# Reshaping a nanobody against an HxlR-type helix-turn-helix protein

The surface this nanobody covers combines a short helix rich in charged side chains, the edge of a second helix, and a pair of strands joined by a proline-rich loop. It belongs to an HTH hxlR-type domain-containing protein from Exiguobacterium.

Target sequence: MSKFSIPVEAALKVIGGKWKVVILCHLFKDKYRTSELKRLMPNVSQKMLVQQLRELEQDGVIRRVIYHQAPPKVEYELTDYGRSLKSTMDVLCDWGEQHLQNEHLKNSC

Starting nanobody (VHH): QVQLVESGGGSVQAGGSLRLSCAASGVTSGIETMGWFRQAPGKQREFVAAILILLDETYYADSVKGRFTITRDNAKNTMYLQMDSLKPEDTAVYYCNAQALISRRPDESYWGQGTQVTVSS

Predicted structure:
Amino acid sequence: MSKFSIPVEAALKVIGGKWKVVILCHLFKDKYRTSELKRLMPNVSQKMLVQQLRELEQDGVIRRVIYHQAPPKVEYELTDYGRSLKSTMDVLCDWGEQHLQNEHLKNSC
Amino acid sequence: QVQLVESGGGSVQAGGSLRLSCAASGVTSGIETMGWFRQAPGKQREFVAAILILLDETYYADSVKGRFTITRDNAKNTMYLQMDSLKPEDTAVYYCNAQALISRRPDESYWGQGTQVTVSS
């Protein structure tokens, strides 16, 4: 019999991996088009970025804002559910900063 | 700076087909959207079709849905508009359009010179 899943596994299912938390950090600041996110995250491939955005959207963390103009413009923003991750991400970033200082590395979230 | 050159316009009988091409050159890496607009004499320029490059999604005006298809060849930086089941109402000058994100400035919009499409009854 397998052990019960611990709750952090549920969180990682939604925000786990290298790119999703980085996307969320940007979206806490503003809404962005896909091309703007790609520019902010130059090391992610286009295919990976689009896939990460679709997964975050499927999980209800972000939504697409479609401006019905000619031609259409599409931006991504956090949902209310996605915004509920703010305090969690802040604690994670604080821990990460302390971790980097212990290893003589400086990085910010 | 983006340069857009349209080709493929011409005259055709109602029910016929044409394929428009738009070749993009210059600094094309910032282009987010490519599309087609058209303008009949005495009318305002109207949207026909667009492709959102990174999302690989297409959008069409209601008047052309099911009849027109927009595609892009990334290798050639060329966009196409396949126009089927043409009607006299499709007669217009067709303009290629590209919109680019330039850093912290408003989007730049680039236009071709236009290509005439004439559909006779």

Numbering runs sequentially along each chain and follows no antibody scheme. At the start, the nanobody's CDR1 and CDR3 meet the short helix around target S35 and R39, along with target R33 just before it. CDR2 stretches from target T34 and Q46 across to the strand residues R64 and V74. The target loop from A70 to P72 rests against the nanobody's framework residues F37 and F47.

All structures and effects on binding described here are computed, not measured. Each mutant carries one or two nanobody substitutions and is compared with the best design so far, from which it is made.

## The CDR2 tip and the middle of CDR3

With L55S, predicted affinity is much lower. The leucine in CDR2 lies against target T34 and V74, whereas the serine mutant cannot be placed reliably on the target. Serine is short and polar, so it probably leaves bare a nonpolar patch that leucine covers.

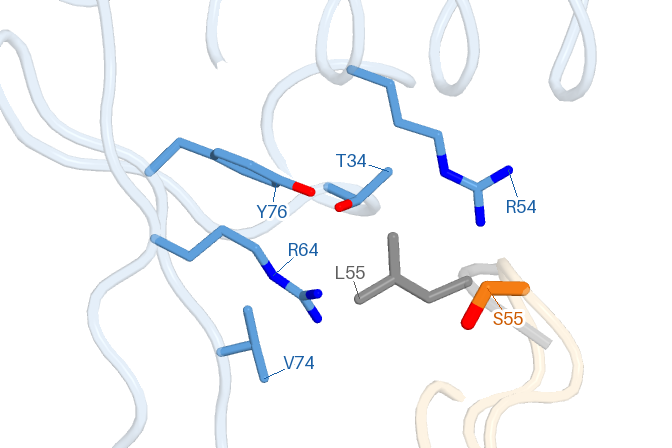
L55S laid onto the earlier design's pose near target T34 and V74, with the old side chain gray, the new one orange and target residues blue. Only one of the repeated predictions is pictured each time, with dashes for its possible hydrogen bonds; the text goes by what most predictions agree on, which may be fewer bonds.

The CDR3 pair I102V and S103G is predicted to be helpful. Both positions only graze target R39, before and after, so their contacts do not explain the gain. Smaller residues may let the loop settle more easily, though neither substitution can be credited alone. This mutant becomes the best design so far.

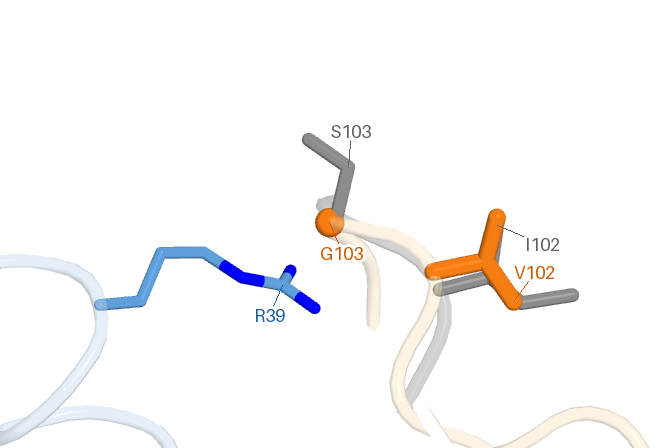
I102V and S103G beside target R39.

L101Y with G103Y leaves predicted affinity about the same. The nanobody's L101 touches target S35, E36 and R39, while tyrosine there keeps only E36. The new Y103 leans on target R39, and elsewhere the nanobody's E32 loses its close packing with target R33. Gains and losses may cancel, and the pair is not kept.

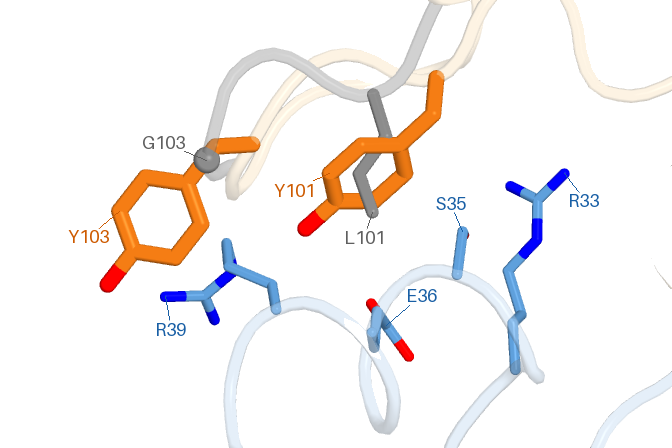
L101Y and G103Y with target R33, S35, E36 and R39.

## CDR2 and CDR3 along the strands and helices

The mutant combining E57I and L101I is expected to be a weaker binder, and its position on the target is uncertain. Isoleucine cannot reproduce the salt bridge from the nanobody's E57 to target R64. At 101, it branches closer to the backbone than leucine and may fit the helix around target E36 less well. Either change could be responsible.

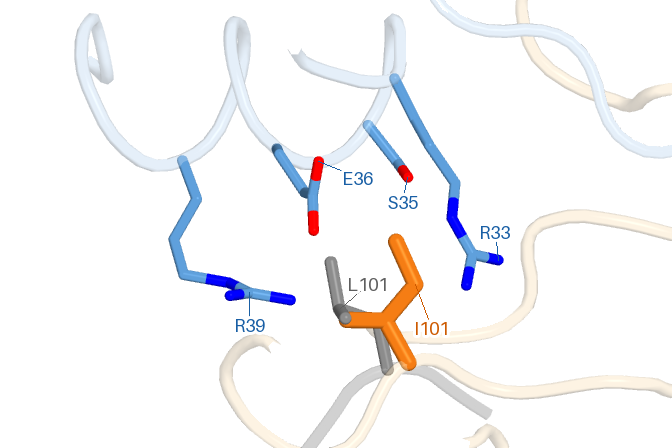
L101I, one substitution of the pair, near target S35, E36 and R39.

Together, L55A and L101M are predicted to be very harmful. No dependable binding mode emerges. Alanine removes most of the side chain covering target T34 and V74, and methionine replaces the leucine on the short helix with a more flexible chain. The resemblance to L55S casts suspicion on position 55, but methionine's share is unknown.

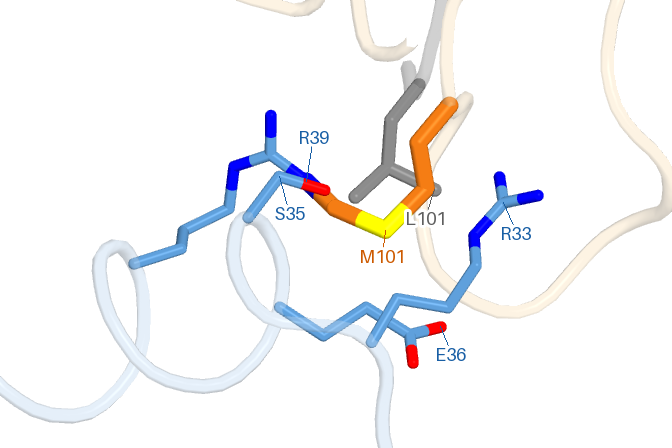
L101M facing target S35, E36 and R39.

Predicted affinity is also far lower for Y59M with R105M. The nanobody's Y59 sits against target P72, while its R105 has no lasting partner on the target. Aromatic rings pair well with proline, so losing the ring is a plausible cause. The mutant's placement is too uncertain to confirm this, and the two effects cannot be separated.

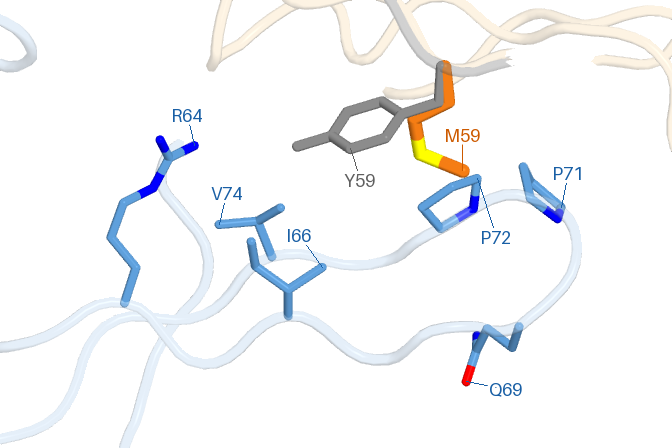
Y59M laid onto the earlier design's pose, near target R64, I66, P72 and V74.

E57Y and V102W make what is expected to be a much weaker binder, with no convincing modelled complex. The charge pairing with target R64 is again removed. Meanwhile, a large indole replaces a valine that only brushes target R39. Lost attraction, crowding or both could account for the result.

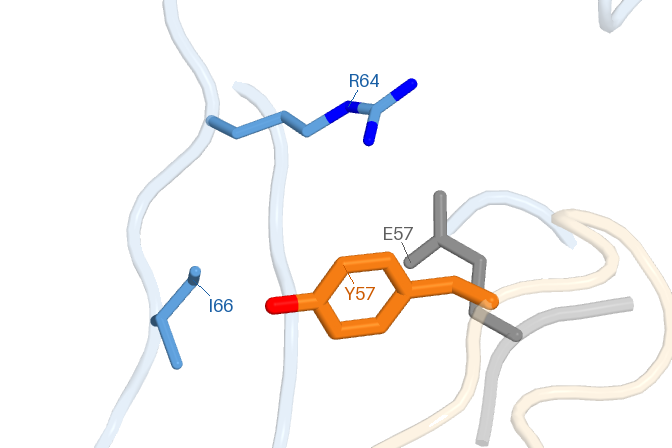
E57Y next to target R64 and I66.

L54I is predicted to be harmless, though it brings no gain and is not kept. Like leucine, isoleucine at this CDR2 position contacts target T34, S35 and Q46, although the backbone hydrogen bond to Q46 drops out. The site seems to accept either shape of a medium-sized hydrophobic side chain.

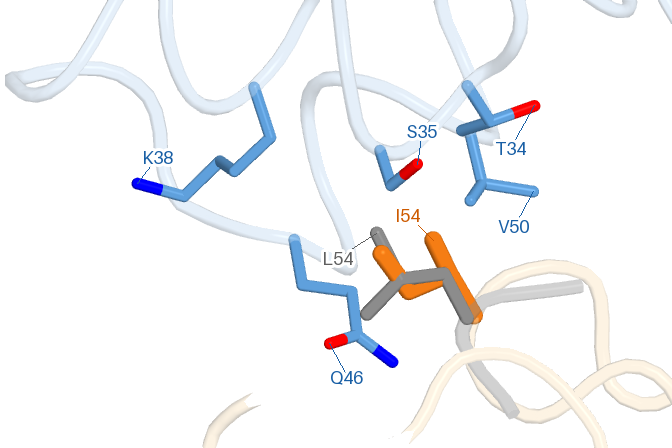
L54I among target T34, S35, K38 and Q46.

For Y59H with L101I, predicted affinity is lower. Histidine still meets target P72, but isoleucine retains only target E36, giving up S35 and R39. Reduced coverage of the helix may contribute. However, L101Y loses the same contacts without an overall penalty when Y103 is there to meet target R39, and the smaller ring at 59 could matter too.

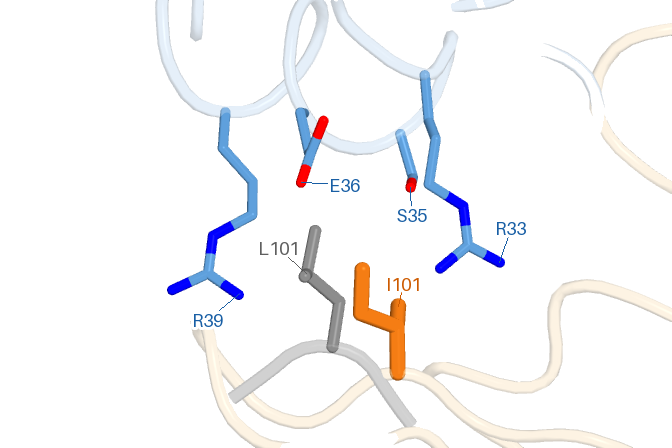
L101I with target R33, S35, E36 and R39.

## The outer CDR3 loop and the rim of the short helix

R105N makes no appreciable difference to predicted affinity. Neither arginine nor asparagine holds a consistent contact with the target, so the long side chain and its positive charge appear dispensable. The best design so far retains R105.

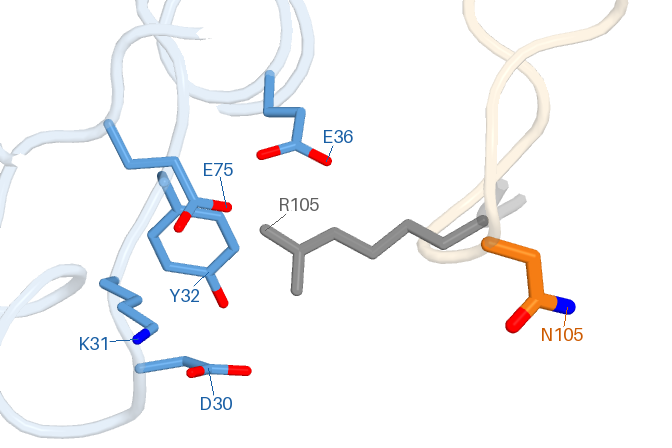
R105N in the neighborhood of target D30, K31, Y32 and E36.

Combining E32D with L55Y is predicted to be severely harmful. In CDR1, the nanobody's E32 forms a salt bridge with target R33 and a hydrogen bond to target S35. Aspartate keeps the charge with less reach, while tyrosine puts a bulky, polar-tipped ring where leucine meets target T34 and V74. The model no longer settles on a trustworthy arrangement. Serine, alanine and tyrosine at 55 all appear in strongly disfavored mutants, which suggests a need for leucine's particular size and character.

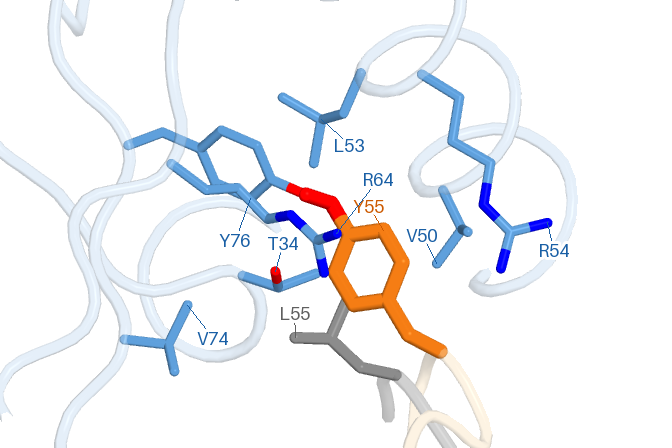
L55Y near target T34, R54, V74 and Y76.

With R105G, predicted affinity is higher, and the substitution is carried forward. Glycine has no persistent target contact either, so direct interactions offer no explanation. Since asparagine also removes the charge without helping, the benefit may come from backbone shapes that glycine makes accessible to CDR3.

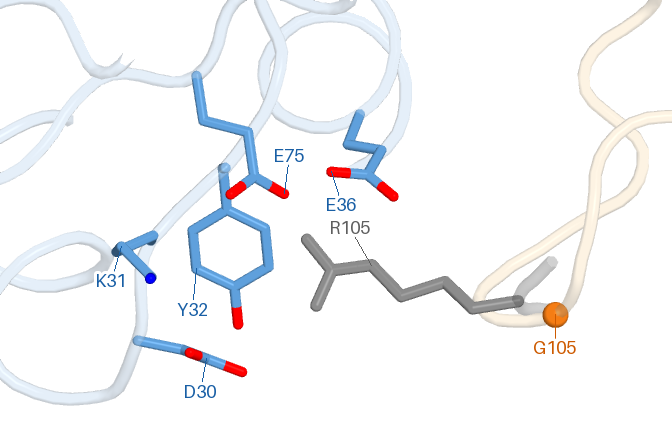
R105G with target D30, K31, Y32 and E36 nearby.

L54N paired with Q99V is expected to weaken binding. Asparagine keeps the contact and backbone hydrogen bond with target Q46 but loses target T34 and S35. Valine in CDR3 touches target P71, as glutamine does. Elsewhere, the nanobody's L101 loses its contact with target S35 and its backbone hydrogen bond to target R39, and its R104 loses a salt bridge to target D30. Either substitution could be behind this wider loosening.

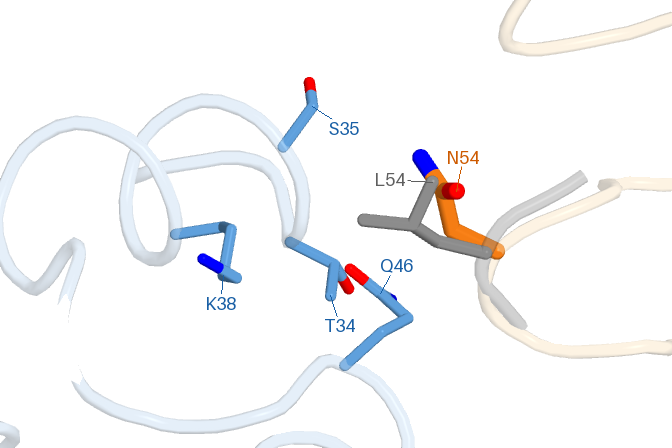
L54N beside target T34, S35, K38 and Q46.

## Around the proline loop and V74

A50S is predicted to be neutral and is not adopted. Both alanine and serine at this CDR2 position make only glancing contact with target P71 and P72. The added hydroxyl seems to have room but finds no useful partner.

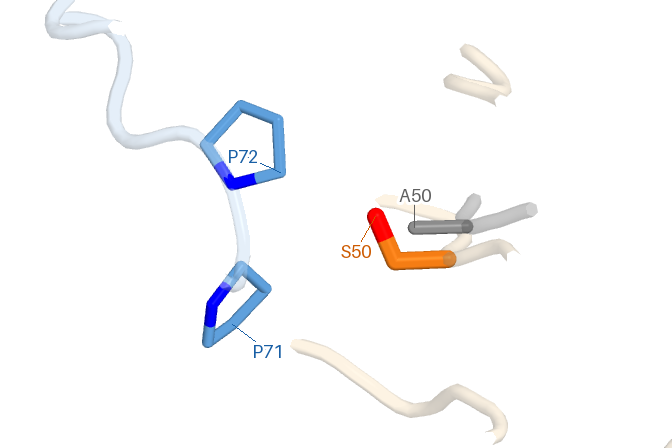
A50S next to target P71 and P72.

Predicted affinity falls steeply with T33P and E57R, and the complex cannot be modelled with confidence. The nanobody's T33 rests on target P71, and proline could distort the CDR1 backbone there. Arginine at 57 faces target R64 with a like charge where there was a salt bridge. Each mutant lacking E57 fares worse, although each also carries a second substitution.

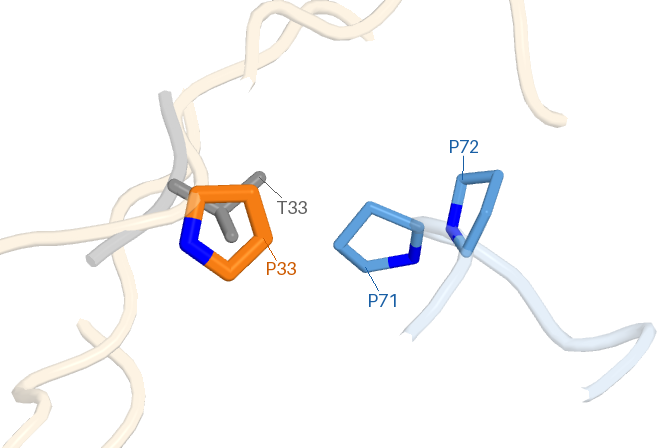
T33P laid onto the earlier design's pose beside target P71 and P72.

L52D alone is expected to give a far weaker binder. The CDR2 leucine lies against target V74, and with aspartate no credible docking is found. A carboxylate next to valine would have to shed water without gaining a polar partner, a likely reason for the loss.

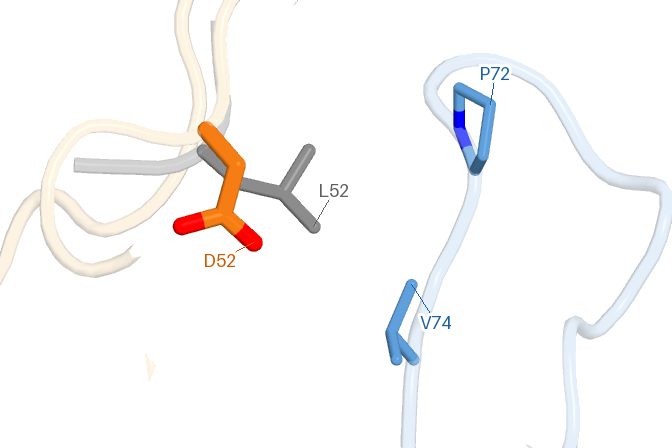
L52D near target P72 and V74.

## CDR1 and CDR3 beside R33 and R39

The mutant with G30D and E32D is expected to be a stronger binder and becomes the best design so far. The nanobody's G30 only skims target R39, whereas aspartate forms a salt bridge with it. At 32, glutamate in the preceding design touches target R33 and hydrogen-bonds to target S35. Aspartate keeps that hydrogen bond, sits closely against S35 and forms a salt bridge with R33. The nanobody's L54 also gains contact with target K38.

The acidic pair appears to complement the two arginines, though the individual contributions are unresolved. The presence of E32D here also points to L55Y as the likelier problem in their earlier pairing.

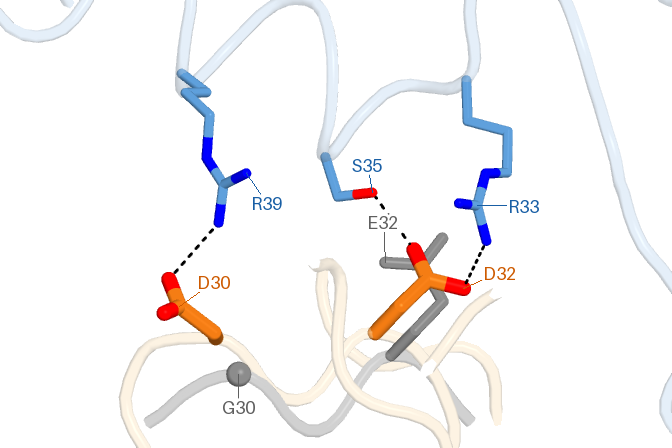
G30D and E32D with target R33, S35 and R39.

P106L leaves predicted affinity essentially unchanged and is not kept. The CDR3 proline has no regular target contact, and leucine just reaches target R33. The nanobody's G105 gains a backbone hydrogen bond to target E36, but these additions bring no clear net benefit.

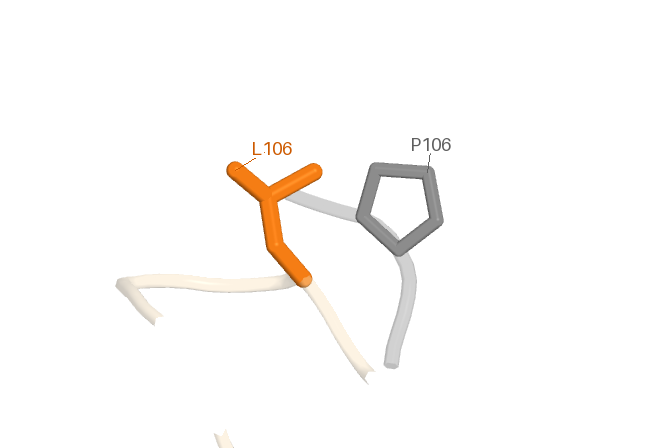
P106L, with no target residue close enough to be drawn.

## What this target wants from a binder

The best design overall carries G30D, E32D, I102V, S103G and R105G. Its predicted affinity is much higher than that of the starting nanobody, and its modelled interface is moderately confident.

Final sequence: QVQLVESGGGSVQAGGSLRLSCAASGVTSDIDTMGWFRQAPGKQREFVAAILILLDETYYADSVKGRFTITRDNAKNTMYLQMDSLKPEDTAVYYCNAQALVGRGPDESYWGQGTQVTVSS

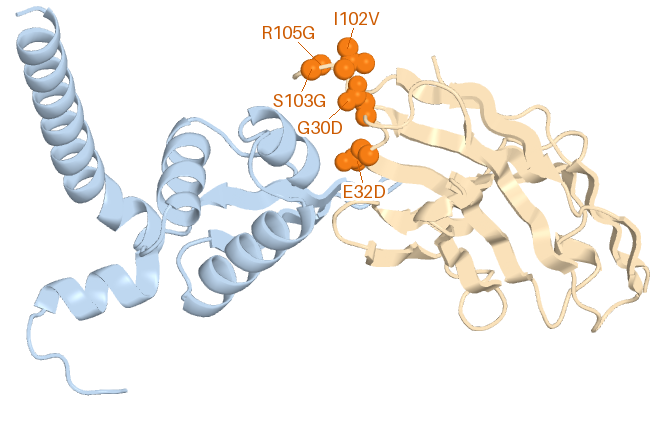
The final complex, with the target pale blue, the nanobody pale orange and side chains that differ from the start as orange spheres.

The predictions favor a hydrophobic CDR2 over target T34 and V74, with leucine at nanobody positions 52 and 55 and leucine or isoleucine at 54. Nanobody Y59 covers target P72 and, in the final model, hydrogen-bonds to target R64. The nanobody's T33, F37, F47 and Q99 also surround the proline loop, although the two phenylalanines are never varied.

Around this core, the models favor acidic side chains facing the target's arginines: nanobody D30 with target R39, nanobody D32 and D107 with target R33, and nanobody E57 with target R64. The charges are reversed at nanobody R104, which pairs with target D30 and E36. In CDR3, the favored arrangement keeps L101 against the short helix, with backbone hydrogen bonds from L101 and V102 to target R39, and small residues at 102, 103 and 105.

The clearest predicted liabilities are a charge at nanobody position 52 and a small polar residue at 55. Evidence from paired substitutions also argues, less firmly, against alanine or tyrosine at 55, removing the acid at 57, replacing the tyrosine at 59 and putting isoleucine at 101.